A helical minibinder for glycine cleavage system H protein

The starting design is a 65-residue minibinder that lays two helices against an arthropod glycine cleavage system H protein. All structures and binding outcomes here are computational predictions, not measurements.

Target sequence: MTLQRVCFQLTRQYVSKLSLLQSNKQTYCKLHHKYSSSASRLYTDRHEWIVVDKEIGTVGISKYAQESLGDVVFAQLPEPNTMVTEGAECGALESVKAASEIYSPVTGKVTEKNKEVEAKPGLINTNYYDKGWLFKVQLTKPDELKELMSEEQYQTFLKSDQEKADVEK

Starting design: SLREEARAIEEIMQVNKEILKFLMDFQDEHPDSPGYEAAERAIQAILAEHRALRNRYKEIERALQ

Predicted complex (target, then binder):
Amino acid sequence: MTLQRVCFQLTRQYVSKLSLLQSNKQTYCKLHHKYSSSASRLYTDRHEWIVVDKEIGTVGISKYAQESLGDVVFAQLPEPNTMVTEGAECGALESVKAASEIYSPVTGKVTEKNKEVEAKPGLINTNYYDKGWLFKVQLTKPDELKELMSEEQYQTFLKSDQEKADVEK
Amino acid sequence: SLREEARAIEEIMQVNKEILKFLMDFQDEHPDSPGYEAAERAIQAILAEHRALRNRYKEIERALQ
Repeated sequence: MTLQRVCFQLTRQYVSKLSLLQSNKQTYCKLHHKYSSSASRLYTDRHEWIVVDKEIGTVGISKYAQESLGDVVFAQLPEPNTMVTEGAECGALESVKAASEIYSPVTGKVTEKNKEVEAKPGLINTNYYDKGWLFKVQLTKPDELKELMSEEQYQTFLKSDQEKADVEK
Repeated sequence: SLREEARAIEEIMQVNKEILKFLMDFQDEHPDSPGYEAAERAIQAILAEHRALRNRYKEIERALQ
């Protein structure tokens, strides 16, 4: 019993040390990225998000939006070199149960579309803030970003929107 | 008529979305199946058809507005 307890304790200590090493690497990367970057997601009231880095915005849909759509089976994304206008329809996402238009959060020129999403639309559901981005745009009117919601404002907006839907039930 | 064509397109697009979900679910459940590549070819063909139908549908909407 005493030897078995000591062996078990050493095994747990060794696993904890390996986990700490991996956790430290991930924590260092996340912490370093946080302090090195000022980029944050901004949101529309139509549930699109944008992250701007060096005048290039990456656009997608929020966790709430993809949950509301369900499994996305089709995406039509704006073509590169197309001009998009803030608030104008520039694409579409479709599931079996619903369809949603994509409205651009900003005015600019599309520099890239996510071809991987067009080929495998389910990335929008599994990676909505990472690999499930929709298109990239070079902003021509950066002041438009001031009209967008921060994460905190968007979460408050979602609470208000959900309360309205519950009342209409 | 344009309205009849639009209605037919809507029905076809709905069927296409149901087929797409079935094939994508099949691929997710059976990643090593011999049918995986055939499903992939079918998915890509249906995605291309769906895009064309959606473009035509938007054309009809503009013409009726």

The binder's first helix runs past target residues Asp71, Val73 and Glu94 to Val96. Its second helix covers the target's Phe74 and reaches Gln76, Glu94 and Glu101, all in strands. Each variant is made from the running best, initially this design.

The first variant carries Leu20Glu, replacing a first-helix leucine that rests on target Val73. It is strongly disfavored by the calculation and has no reliable placement, probably because a carboxylate is costly to bury against a valine.

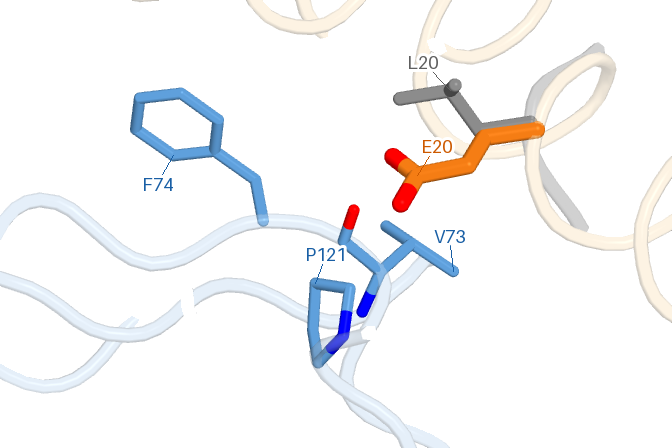
Leu20Glu overlaid on the earlier pose, with the old side chain gray, the new one orange, and target Val73, Phe74 and Pro121 blue. Throughout, dashed lines are the polar contacts of just the one model drawn; only those that persist from model to model count as bonds in the text.

Leu20Tyr offers target Val73 an aromatic ring in place of the same leucine. This ranks far worse, again without a trustworthy pose. The site may lack room for a large, rigid side chain.

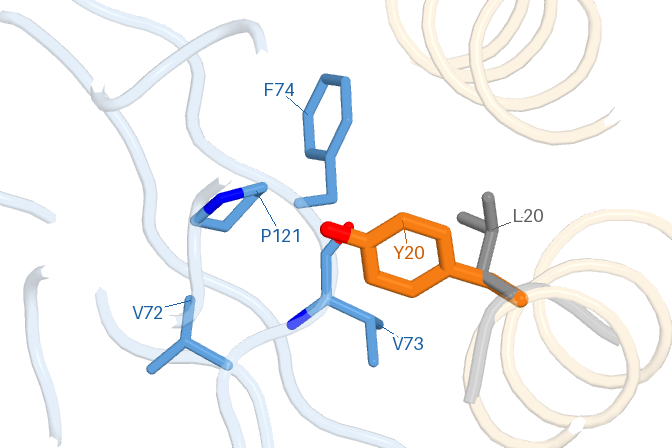
Leu20Tyr overlaid near target Val72, Val73, Phe74 and Pro121.

His50Gln and Lys58Tyr alter the second helix together. The histidine lies against target Phe74 and hydrogen-bonds to Glu94, while the lysine only grazes target Glu89 and Glu101. By the model, the variant is much less likely to bind. No dependable complex emerges, and neither mutation can be singled out as the cause.

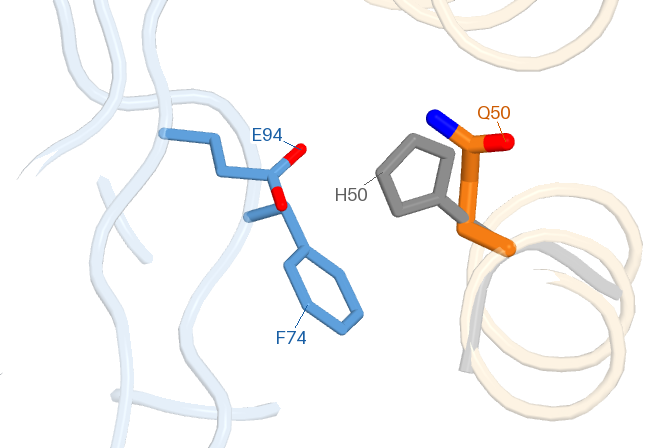
His50Gln overlaid near target Phe74 and Glu94.

Lys17Pro replaces a first-helix lysine that lies along target Val73, Glu94, Ser95 and Val96 and hydrogen-bonds to the Ser95 backbone. The mutation is predicted to be very harmful, leaving the placement uncertain. Proline lacks both lysine's reach and a backbone amide hydrogen, so it probably sacrifices contacts and disturbs the helix.

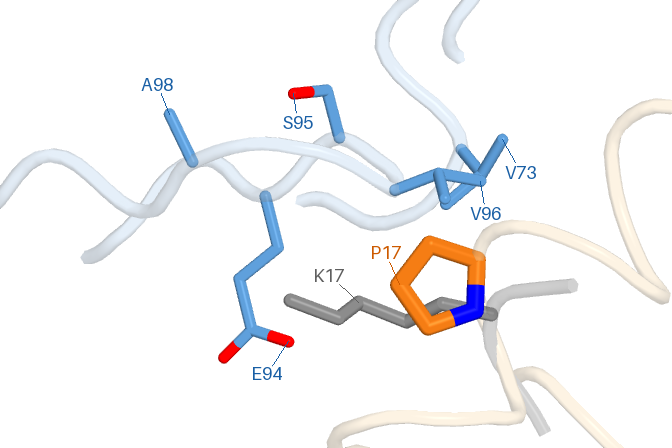
Lys17Pro overlaid near target Val73, Glu94, Ser95 and Val96.

Lys21Leu comes paired with Arg51Lys. On the first helix, Lys21 forms a salt bridge with target Asp71 and touches Val96; on the second, Arg51 meets target Phe74. The modelled interface deteriorates. Leu21 contacts target Asp71, Val73 and Val96 without the bridge. Lys51 keeps the Phe74 contact and pairs with target Glu79 but approaches target Lys113, while binder Lys17 gains a bridge to Glu94. Either the lost bridge or the new repulsion could be responsible.

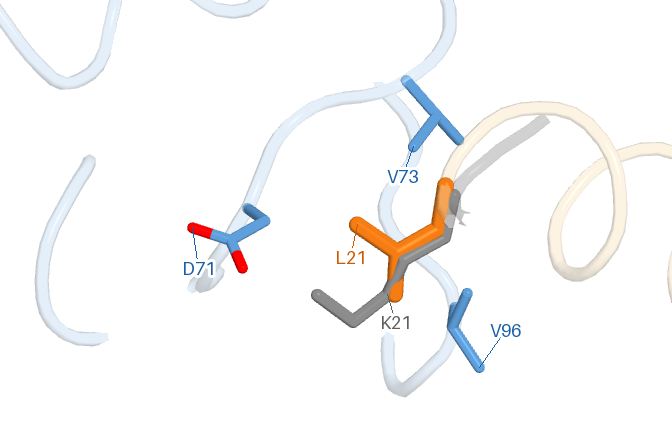
Lys21Leu beside target Asp71, Val73 and Val96.

Asn55Leu replaces a second-helix asparagine that hydrogen-bonds to target Gln76. It ranks better and becomes the running best. Leu55 makes no persistent contact with the target, and binder Arg54 also loses its hydrogen bond to Gln76, so the contacts do not explain the gain. Leucine's greater preference for helices may contribute.

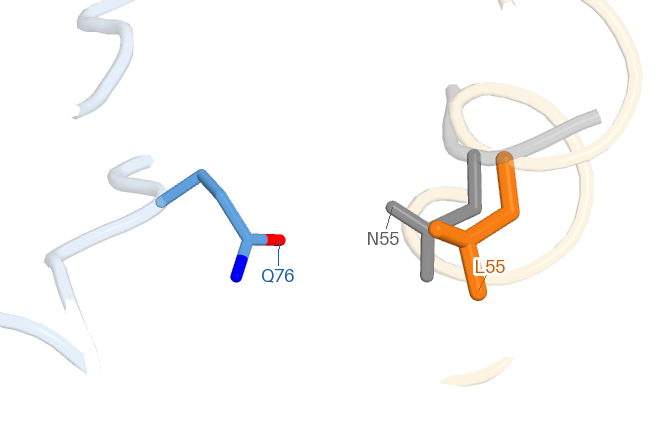
Asn55Leu beside target Gln76.

Leu47Phe and Arg51Met change two second-helix residues that lean on target Phe74. The calculation favors the pair, and both are carried forward. In a shifted pose, Phe47 spans target Phe74, Ala119 and Pro121, and Met51 touches Phe74 and Gln76. Binder Arg54 regains its bond to Gln76, and binder Asp25 no longer sits near the like-charged target Asp71. Broader nonpolar coverage plausibly helps, though the credit cannot be divided.

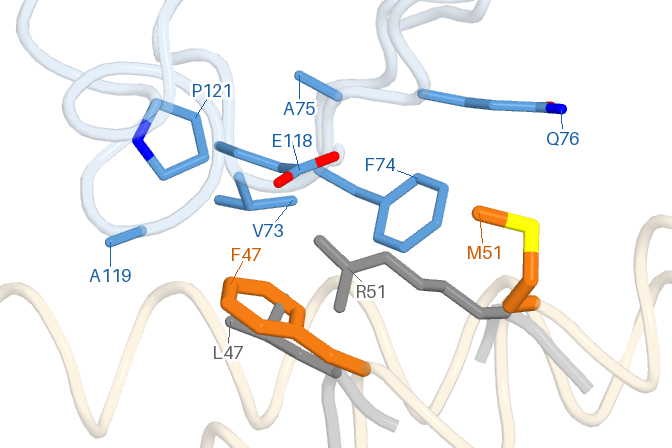
Leu47Phe and Arg51Met beside target Phe74, Gln76, Ala119 and Pro121.

Arg54Asn shortens a second-helix residue that touches target Phe74, hydrogen-bonds to Gln76 and forms a salt bridge with Glu94. The variant ranks far worse, and the model cannot place it with confidence. Asparagine presumably lacks the length and charge to link these partners.

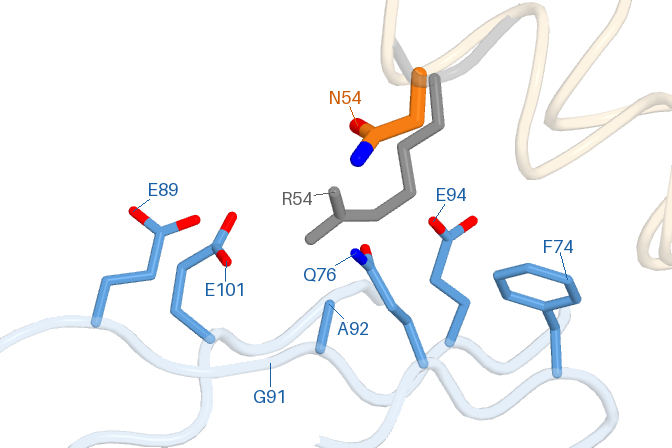
Arg54Asn overlaid near target Phe74, Gln76, Glu89, Glu94 and Glu101.

His50Phe exchanges the ring that sits on target Phe74 and hydrogen-bonds to Glu94. It is predicted to be harmful. Phe50 touches both residues but cannot make the hydrogen bond, which suggests that histidine's polarity matters as well as its shape.

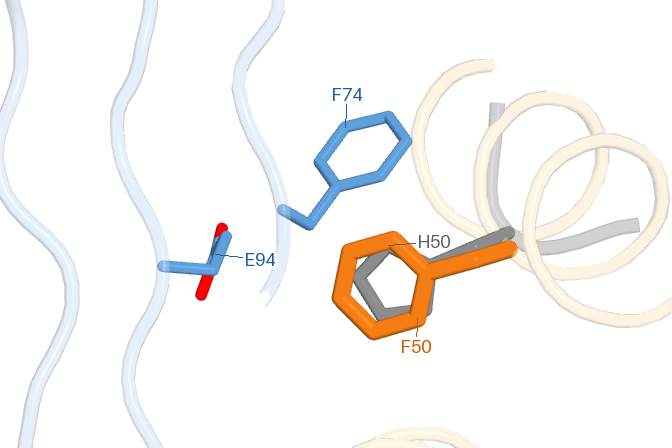
His50Phe beside target Phe74 and Glu94.

Lys21Ile changes only the lysine that pairs with target Asp71 and rests on Val96. The modelled interface deteriorates sharply. The binder shifts, and Ile21 meets target Asp71, Val73 and Val96. Nonpolar contact apparently cannot make up for leaving the aspartate without its charged partner.

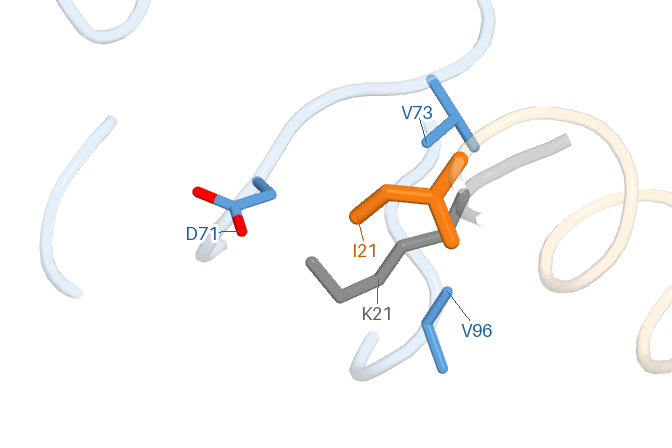
Lys21Ile beside target Asp71, Val73 and Val96.

Met24Ile and Arg54Glu alter one residue on each helix. The methionine lies against target Val73 and Pro121, and the arginine engages target Phe74, Gln76 and Glu94. The combination is heavily disfavored by the calculation and yields no credible pose. Repulsion between Glu54 and the target's glutamates is a plausible cause, although Met24Ile may share the blame.

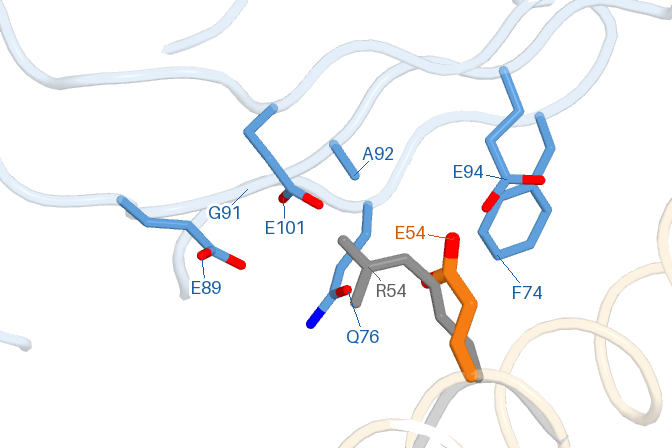
Arg54Glu overlaid near target Phe74, Gln76, Glu89, Glu94 and Glu101.

Lys58Arg replaces a lysine that, in the running best, forms a salt bridge with target Glu89. The mutation is predicted to be harmless but no improvement, and it is not kept. The pose moves while the bridge persists, so either positive side chain seems to serve.

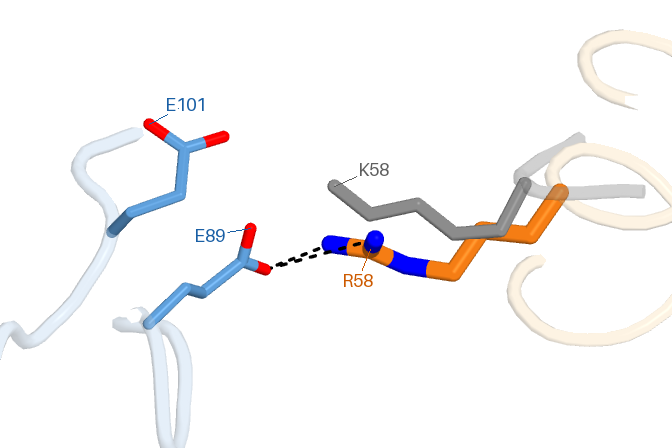
Lys58Arg beside target Glu89 and Glu101.

Lys17Arg changes the lysine lying along target Val73 and Glu94 to Val96, which now bridges to Glu94 as well as bonding to the Ser95 backbone. The modelled interface improves, and this variant becomes the running best. Arg17 keeps the packing and the bridge but not the backbone bond, and in the shifted pose binder Arg54 gains a salt bridge with target Glu89. The benefit may lie partly in this repositioning.

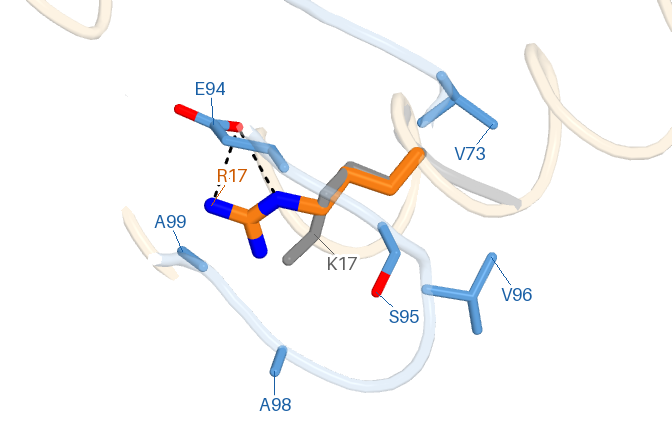
Lys17Arg beside target Val73, Glu94, Ser95 and Val96.

Leu20Met gives the position facing target Val73 a longer, unbranched side chain. By the model, this variant is much less likely to bind. Met20 reaches target Val73 and Phe74, and binder Lys21 and Arg54 gain contacts with those two residues respectively, but binder Phe47 loses target Pro121. Added contacts need not mean a better fit, and leucine's compact shape may let its neighbors seat properly.

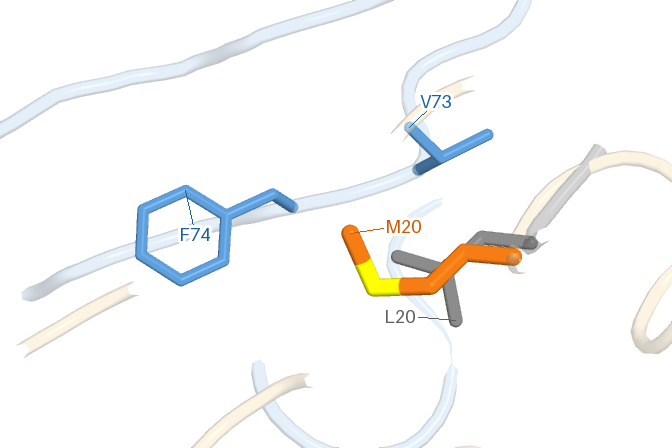
Leu20Met beside target Val73 and Phe74.

Lys21Glu reverses the charge of the residue that bridges to target Asp71 and touches Val96. It ranks far worse, with no reliable pose. An attraction has probably become a repulsion, consistent with the poorer results for leucine and isoleucine here.

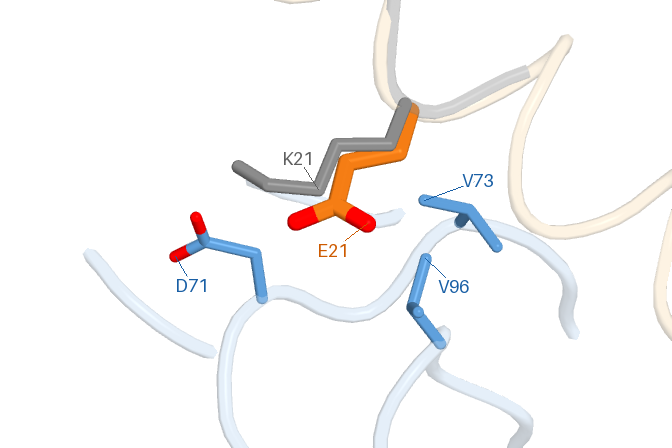
Lys21Glu overlaid near target Asp71, Val73 and Val96.

Arg17Phe puts a ring in place of the arginine that covers target Val73, Ser95 and Val96 and pairs with Glu94. The calculation strongly disfavors it and leaves the binder's position in doubt. The site appears to need a long, flexible side chain with a positive tip.

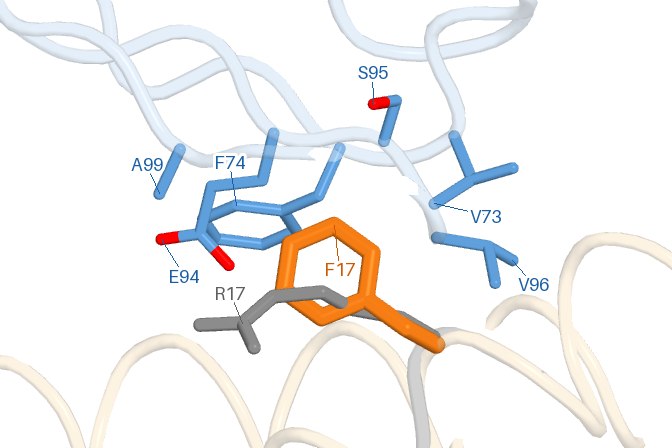
Arg17Phe overlaid near target Val73, Glu94, Ser95 and Val96.

The best design overall carries Lys17Arg, Leu47Phe, Arg51Met and Asn55Leu. It ranks far better than the start, and its interface is predicted with confidence.

Final design: SLREEARAIEEIMQVNREILKFLMDFQDEHPDSPGYEAAERAIQAIFAEHMALRLRYKEIERALQ

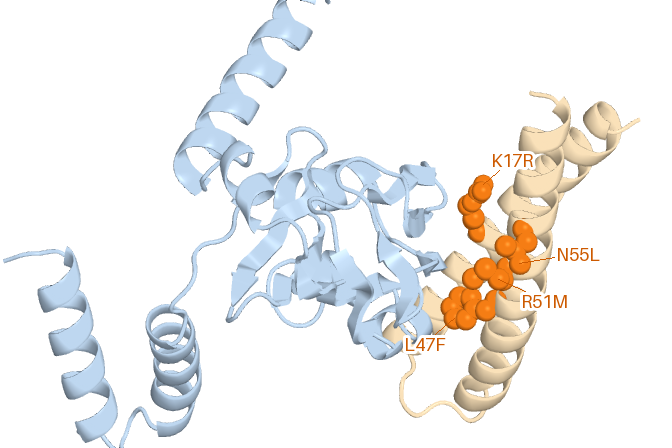
The final complex, with the target pale blue, the binder pale orange and the mutated side chains as orange spheres.

The predictions favor a binder that covers the target's Val73, Phe74 and Pro121 with closely fitting nonpolar side chains. Leucine is preferred at binder position 20, with Met24 alongside, and Phe47 and Met51 are favored as a pair. At position 50, histidine both touches target Phe74 and hydrogen-bonds to Glu94. Leucine is favored at 55 without any lasting target contact.

Around this center, the predictions favor long, positive side chains facing the target's acids: arginine at binder position 17 for Glu94, lysine at 21 for Asp71, arginine at 54 for Glu89 and Glu101 with a hydrogen bond to Gln76, and lysine or arginine at 58 for Glu89. They argue against neutral or acidic replacements at 21 and 54, proline or phenylalanine at 17, phenylalanine at 50, and glutamate, tyrosine or even methionine at 20.